# Side-chain changes in a minibinder for a Bosea vaviloviae methyltransferase

The target was a class I SAM-dependent methyltransferase from Bosea vaviloviae, possibly a single domain of it. The site spanned several β-strands and their neighboring helices and loops. The 64-residue binder met it with a short strand and two helices.

Target sequence: MLIDKFLDADHSALTVLDISQVGVIVAQKRLEDHAGRVTWIAQDVTAWHPPQDAFALWHDRAVFHFLVEAADRAAYVRALDRSLRPGGFVILAPFSLTGPERCSGLPVRRYSAAMLQAELGAAYALVNQQPQTHLTPAGKRQDFIWCLFRKSAT

Starting binder: MKKFLRMPLIAVNAGPDGKAFEIIKEMYEYYDDDDDDESIERELEIMREMWERAFKQLEEDEKQ

Folding the sequences together gives this model.
């Protein structure tokens, strides 16, 4: 029997990674029946050993900016760099330079597109950036910078 | 980690997959703590544009 017939036809190519098992469980419960269409990993990305060249797209909203220590950013970039195929894409959406210095009481590092480029390194090229202002119910501004990068094909 | 940023998530995708964006959209709709609808709609628009641009290019590369 072919191995591809073993895979669920409704299963997506999506993997979702969250640092906490509780966060994964909450997300699965909110997705209900659709949660089975996703591969879930409860792991700190800085300790994650992903498959090599497994992904074509890496999407990060509001995780990278918690990595205030250079060693944690380096570990993140190693996981990204191992798992993302040559020619693959990265979306990063941290707080921008006009955003808050803390998120949910935790310190964050704020970014411009140029700072994100420097963190990823020369193998990545900025394709697009879009600032986005988010207003909380209390009227506080959370300014994000959304960046799309492409990893070198070579 | 608590859900204090609505969606502090990393999502990765092995290749062009029309189902993947709809799943991410559903996760956003369920993580609406402290958010207004306009902020969510704008964010989803940006994500859609970036995902579509990436997947279009990846599909074109596969065709040579």
């Amino acid at each position: 029997m072919l191995i591809d017939k073993f895979l669920d036809a409704d299963h997506s190519a999506l993997t979702v990674l969250d640092i906490s098992q509780v966060g994964v469980i909450v997300a699965q419960k909110r997705l209900e029946d659709h949660a089975g269409r996703v591969t879930w990993i409860a792991q700190d990305v800085t300790a994650w050993h992903p498959p090599q060249d497994a992904f074509a797209l890496w999407h990060d909203r509001a995780v990278f900016h918690f990595l205030v220590e250079a060693a944690d950013r380096a570990a993140y970039v190693r996981a990204l760099d191992r798992s993302l195929r040559p020619g693959g894409f990265v979306i990063l959406a941290p707080f921008s330079l006009t955003g808050p210095e803390r998120c949910s009481g935790l310190p964050v590092r704020r970014y411009s597109a140029a700072m994100l480029q420097a963190e990823l390194g020369a193998a990545y090229a900025l394709v697009n950036q879009q600032p986005q202002t988010h207003l909380t119910p209390a009227g506080k501004r959370q300014d994000f910078i959304w960046c799309l990068f492409r990893k070198s094909a070579t | 980690m608590k859900k204090f940023l609505r969606m502090p998530l990393i999502a990765v995708n092995a290749g062009p997959d029309g189902k993947a964006f709809e799943i991410i959209k559903e996760m956003y709709e369920y993580y609406d703590d402290d958010d207004d609808d306009e902020s969510i709609e704008r964010e989803l628009e940006i994500m859609r544009e970036m995902w579509e641009r990436a997947f279009k290019q990846l599909e074109e590369d596969e065709k040579q």

All structures and binding outcomes were computed, and none was measured experimentally. Every change was made in the binder, on the best design so far, called the template.

## I46A + D61E

I46A + D61E was predicted to be a large setback. In the second helix, I46 had rested against target Q130, Q132 and W146, whereas alanine reached only W146. E61 preserved the salt bridge to target R150, making lost bulk at 46 the likelier cause, although the pose also shifted.

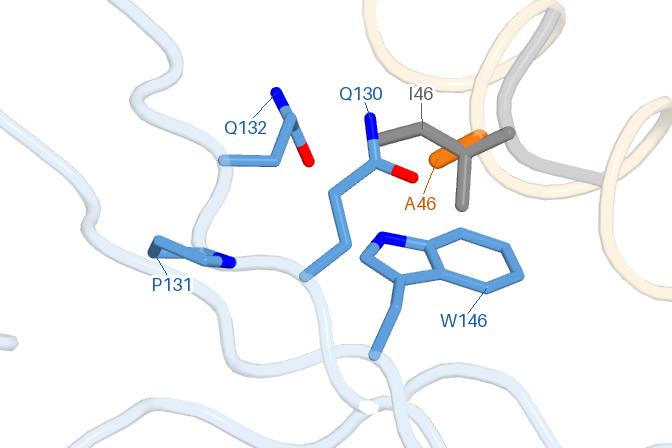
I46A beside target Q130, Q132 and W146, with the old side chain in gray, the new in orange and target residues in blue. Here and below, any dashes link polar atoms that lie close in one sampled model; the text follows the consensus of the predictions, so the two can differ.

## V12I + I23L + R53E

The predicted affinity with V12I + I23L + R53E roughly equaled the template's. As the pose shifted, strand residue 12 switched backbone partners from target T15 to A56 and L57. L23 stayed against target L14, and E53 kept target L148 while hydrogen-bonding to N128. These exchanges apparently balanced.

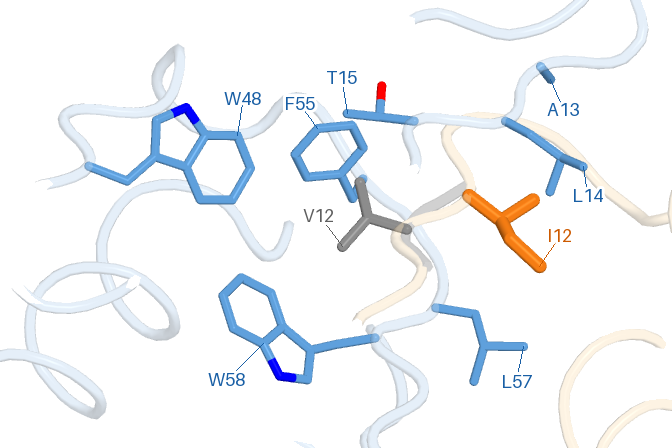
V12I near target L14, T15, F55 and L57.

## L9M + M50R

Applied to the template, L9M + M50R strongly disfavored predicted binding, and the model could not place the binder reliably. L9 had made a backbone hydrogen bond to target R61, while M50 had lain among target I91, W146, C147 and L148. A charge would plausibly suit that nonpolar patch poorly, but neither change was tested alone.

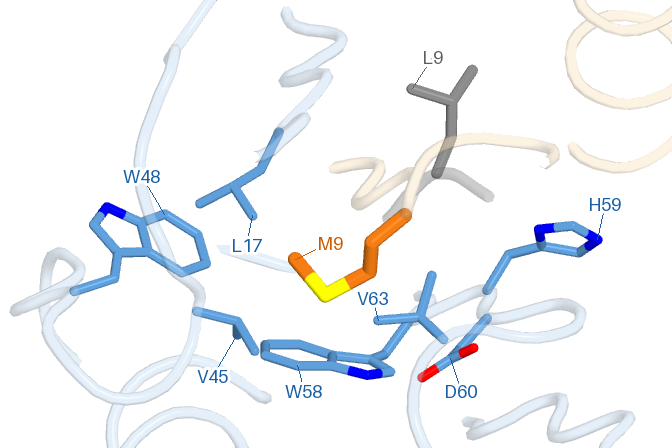
L9M near target L17, V45, W58 and D60.

## N13F + D36N

With N13F + D36N, the modelled association seemed to hold. Loop residue F13 retained backbone bonds to target A56 and L57, which need no particular side chain, and traded contact with target A13 for L14 and L57. Residue 36 only grazed target L135 in either form.

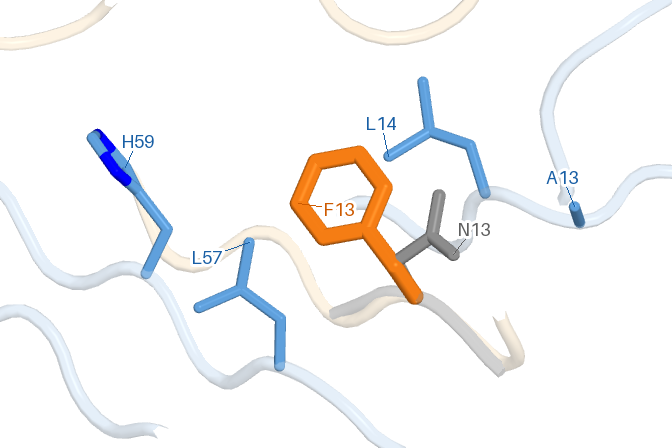
N13F near target A13, L14 and L57.

## L5S + V12I

Predicted binding after L5S + V12I remained comparable. Loop residue 5 was marginal to target R61 before and after. I12 again left target T15, F55 and W58 for L14, A56 and L57, suggesting that the strand had alternative, similarly favorable pairings.

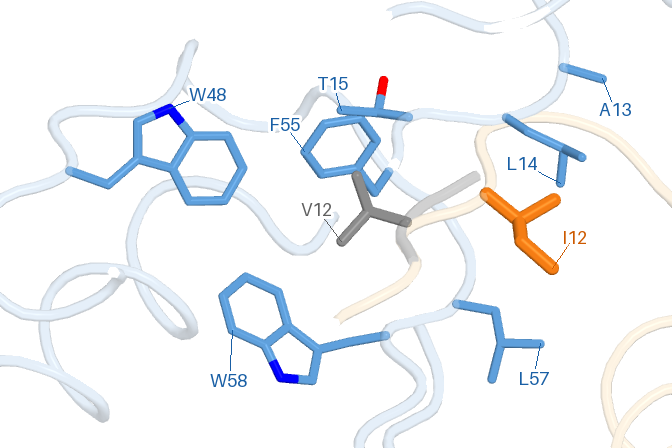
V12I near target L14, T15, L57 and W58.

## I10V + I46K + D61S

For I10V + I46K + D61S, the model expected binding to fall sharply. The pose shifted, and V10 lacked the isoleucine's contacts with target L17, V45, W58, D60 and V63, bonding instead to the H59 backbone. K46 hydrogen-bonded to target Q130 but lost Q132, and S61 reduced the salt bridge with target R150 to a hydrogen bond. Any of these could have contributed.

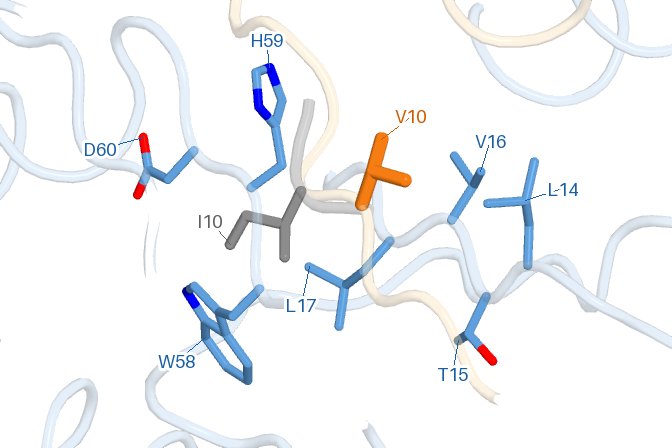
I10V near target L17, W58, H59 and D60.

## N13P + D32F

N13P + D32F was a predicted improvement and became the template. P13, lacking an amide hydrogen, still touched target A13 but no longer bonded to A56 and L57. At the end of the first helix, F32 lay against target R61, where aspartate had made no lasting contact. Aromatic rings pack well against arginine, which may have helped. The pose also shifted, with binder I10 leaving target L17.

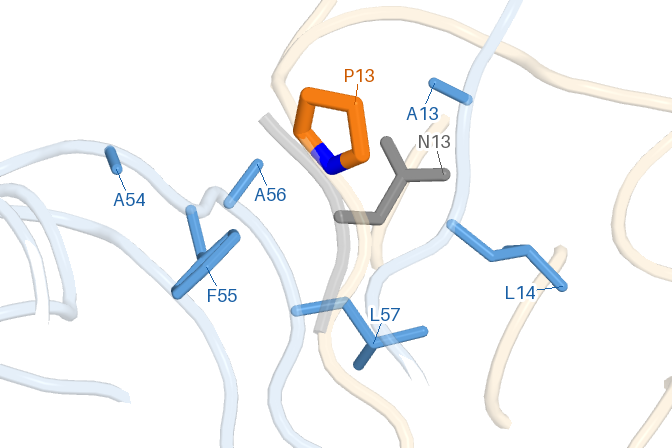
N13P near target A13, A56 and L57.

## F4L + D17N + F32D

The predicted affinity with F4L + D17N + F32D trailed the template's. Restoring D32 removed the contact with target R61, consistent with a useful role for the ring. However, L4 also lost target V22 while keeping G23. Residue 17 had no consistent partner in either form.

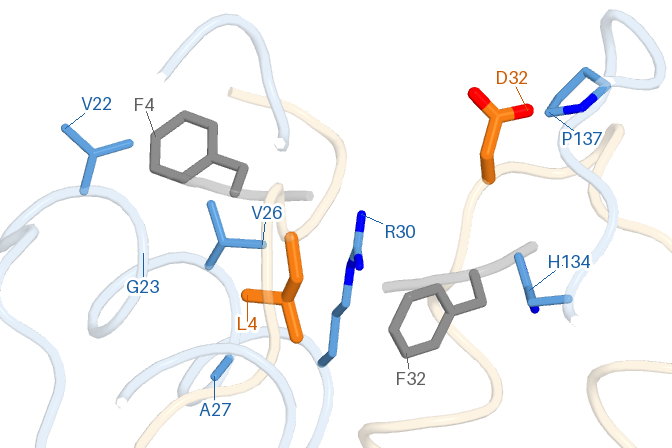
F4L and F32D, with target V22, G23, H134 and P137.

## R6K + A11I + E22Y

Applied to the template, R6K + A11I + E22Y was neutral for predicted binding. Strand residue 11 exchanged target T15 and F55 for H59, and the previously unengaged residue 6 gained a backbone bond to target R61. Residue 22 stayed off the interface. Losses at binder M1, F4 and M7 may have offset the gains.

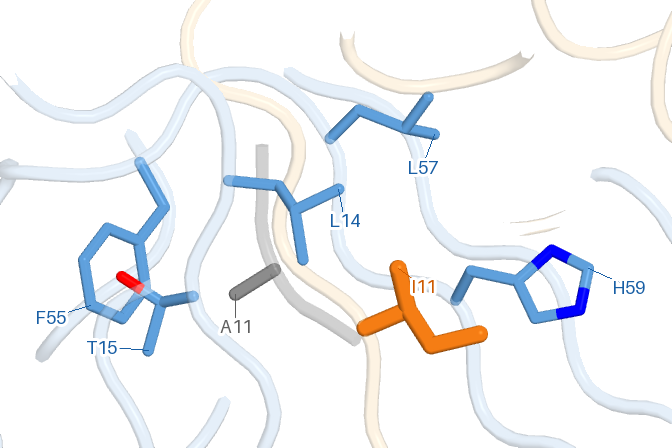
A11I near target T15, F55 and H59.

## M1R + F4P

With M1R + F4P, the computed association appeared unchanged. M1 had touched target L106, and F4 had touched target V22 and G23. Neither replacement found a stable partner, so these N-terminal contacts probably contributed little.

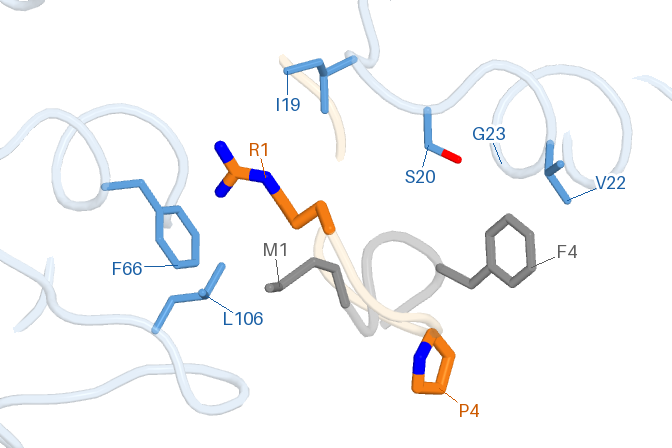
F4P and M1R near target V22, G23 and L106.

## M7H + D17Y

Predicted binding after M7H + D17Y improved, and both changes were carried forward. Loop residue 7 moved from target R61 to A62 and F66, a reasonable setting for an imidazole ring. Binder Y28 gained a hydrogen bond to target R61. Y17, like the aspartate, made no persistent contact, so any benefit from it was presumably indirect.

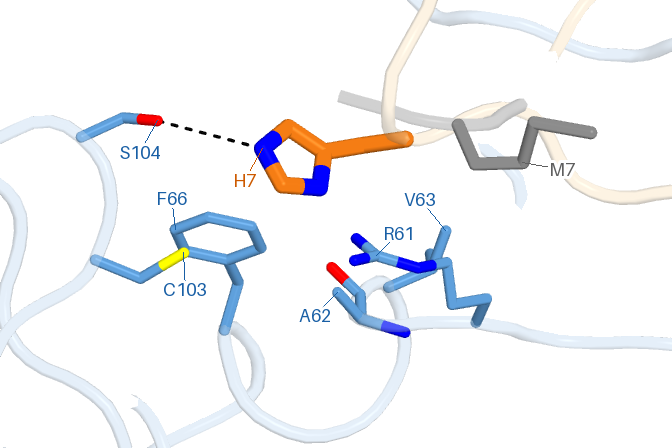
M7H near target R61, A62, F66 and S104.

## I10A + I40V

For I10A + I40V, the model expected binding to hold. A10 lost side-chain contacts with target L14, V16 and H59 but kept its backbone bond to H59. V40 largely withdrew from target H134. In this strand alignment, position 10 seemed to matter mainly through its backbone.

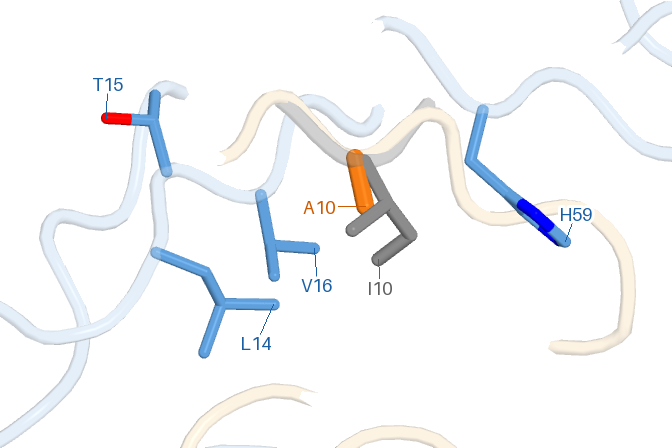
I10A near target L14, V16 and H59.

## P8L + A11G + L58V

P8L + A11G + L58V was a predicted improvement and became the new template. P8 had only skimmed the target, whereas L8 formed a backbone bond with target R61. Leucine supplies the amide hydrogen that proline lacks, which probably extended the strand pairing. G11 lost target F55 but stayed bonded to T15, and V58 remained against target A56 and F89. Binder L5 also gained target D18 and W40.

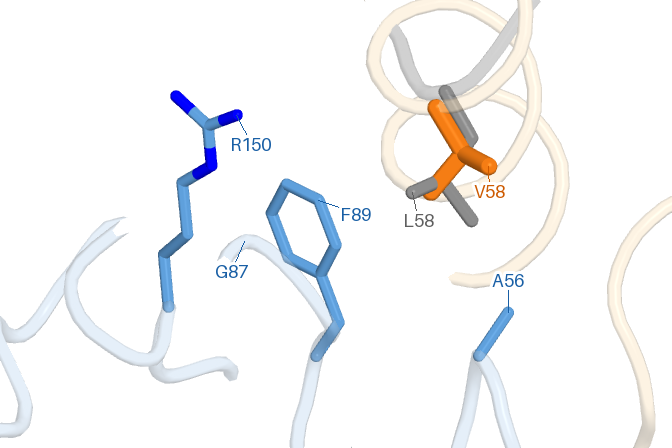
L58V near target A56, F89 and R150.

## K19L + A54F + V58M

The predicted affinity with K19L + A54F + V58M fell below the template's. L19 still touched target A13 and R37 and removed a like-charge pairing with R37, which should have been favorable. F54 spread from target F89 onto A56 and L57, while M58 lost target A56 and binder F55 lost target L57. Crowding at this end of the second helix was a possible cause.

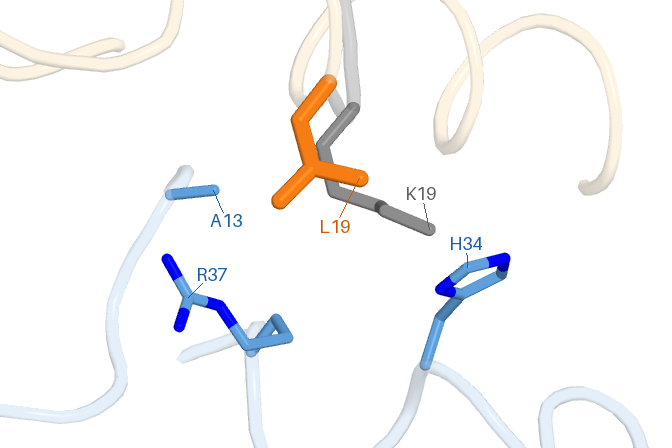
K19L near target A13, H34 and R37.

## I24S + F55V

Applied to the template, I24S + F55V strongly disfavored modelled binding. S24 retained little of the isoleucine's contact with target L14, and V55 no longer reached target L57. Each helix thus lost a hydrophobic contact with the target's strands, which may also have loosened the binder's own core.

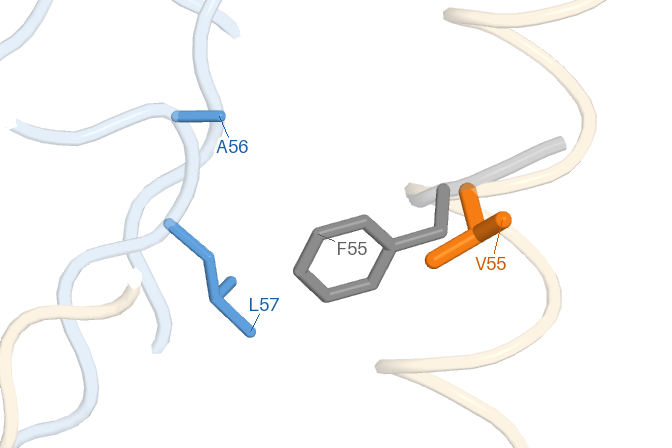
F55V near target A56 and L57.

## L9S + G11P + R42E

With L9S + G11P + R42E, the predicted association deteriorated greatly, and the pose shifted. L9 had paired with target L17 and nestled against V45, W58 and D60, while G11 had paired with target T15. Both replacements lost these contacts, plausibly because serine offers little nonpolar surface and proline interrupts strand bonding. E42 traded a hydrogen bond to target Q130 for contact with Q132.

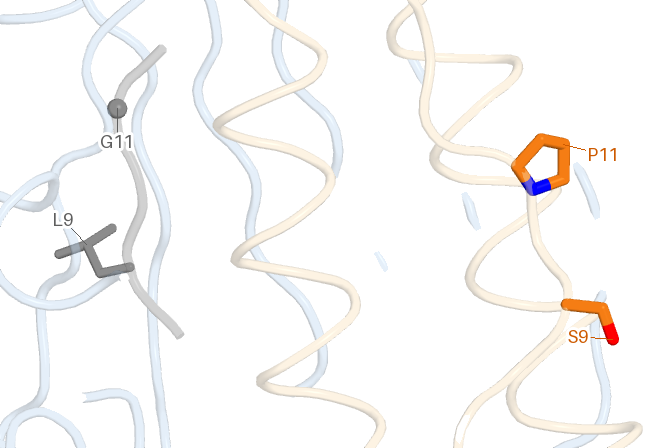
L9S and G11P, with the old binder laid onto the new pose and no target residue close enough to draw.

## Y28H + E43R

Predicted binding after Y28H + E43R deteriorated sharply. Y28 had only brushed target R61 and W146, and H28 had no regular partner. E43 had formed a salt bridge with target R61 and a hydrogen bond with H134. R43 lost both and placed a positive charge beside target R61, making repulsion the likeliest explanation.

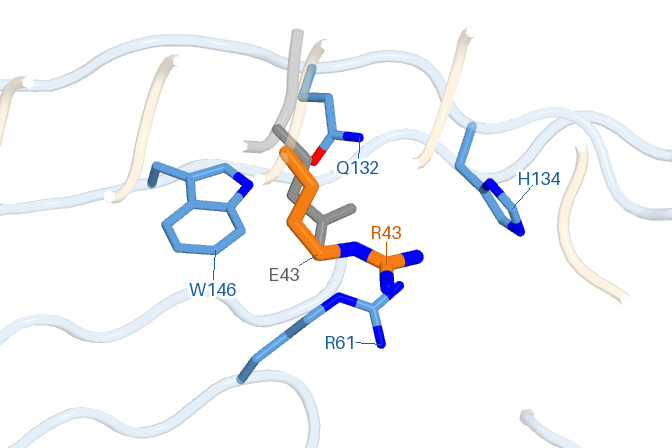
E43R near target R61, H134 and W146.

## The resulting design

The best design combined M7H, P8L, A11G, N13P, D17Y, D32F and L58V. Its predicted binding was far better than the start's, and its interface was modelled with confidence.

Final binder: MKKFLRHLLIGVPAGPYGKAFEIIKEMYEYYFDDDDDESIERELEIMREMWERAFKQVEEDEKQ

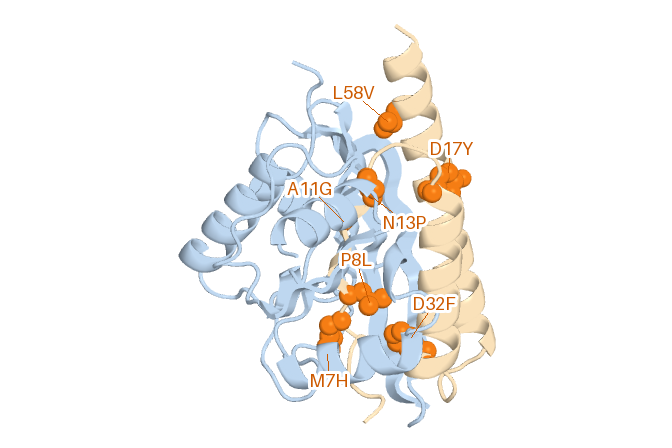
The final complex, with the target in pale blue, the binder in pale orange and side chains that differ from the start as orange spheres.

## What the target favors

The predictions favored a binder strand at positions 8–12 that hydrogen-bonded to the target backbone on both sides, at T15 and L17 and at A56, L57, H59 and R61. They favored leucine at 9, facing target V45 and W58, and no proline at 8 or 11. Proline suited the following loop at 13, and histidine at 7 fitted beside target F66.

On the helices, they favored substantial hydrophobic side chains: binder I24 against target L14, I46 and M50 around target W146, and F55 against target L57. Compact residues were preferred at 54 and 58, beside target F89. Target R61 was best met by an aromatic ring at 32 and an acid at 43, while an acid at binder position 61 complemented target R150.

Because changes were always combined, these assignments remain inferences. The predictions argued chiefly against interrupting the strand, shrinking or charging the helices' hydrophobic anchors, and placing a positive charge at 43 beside target R61.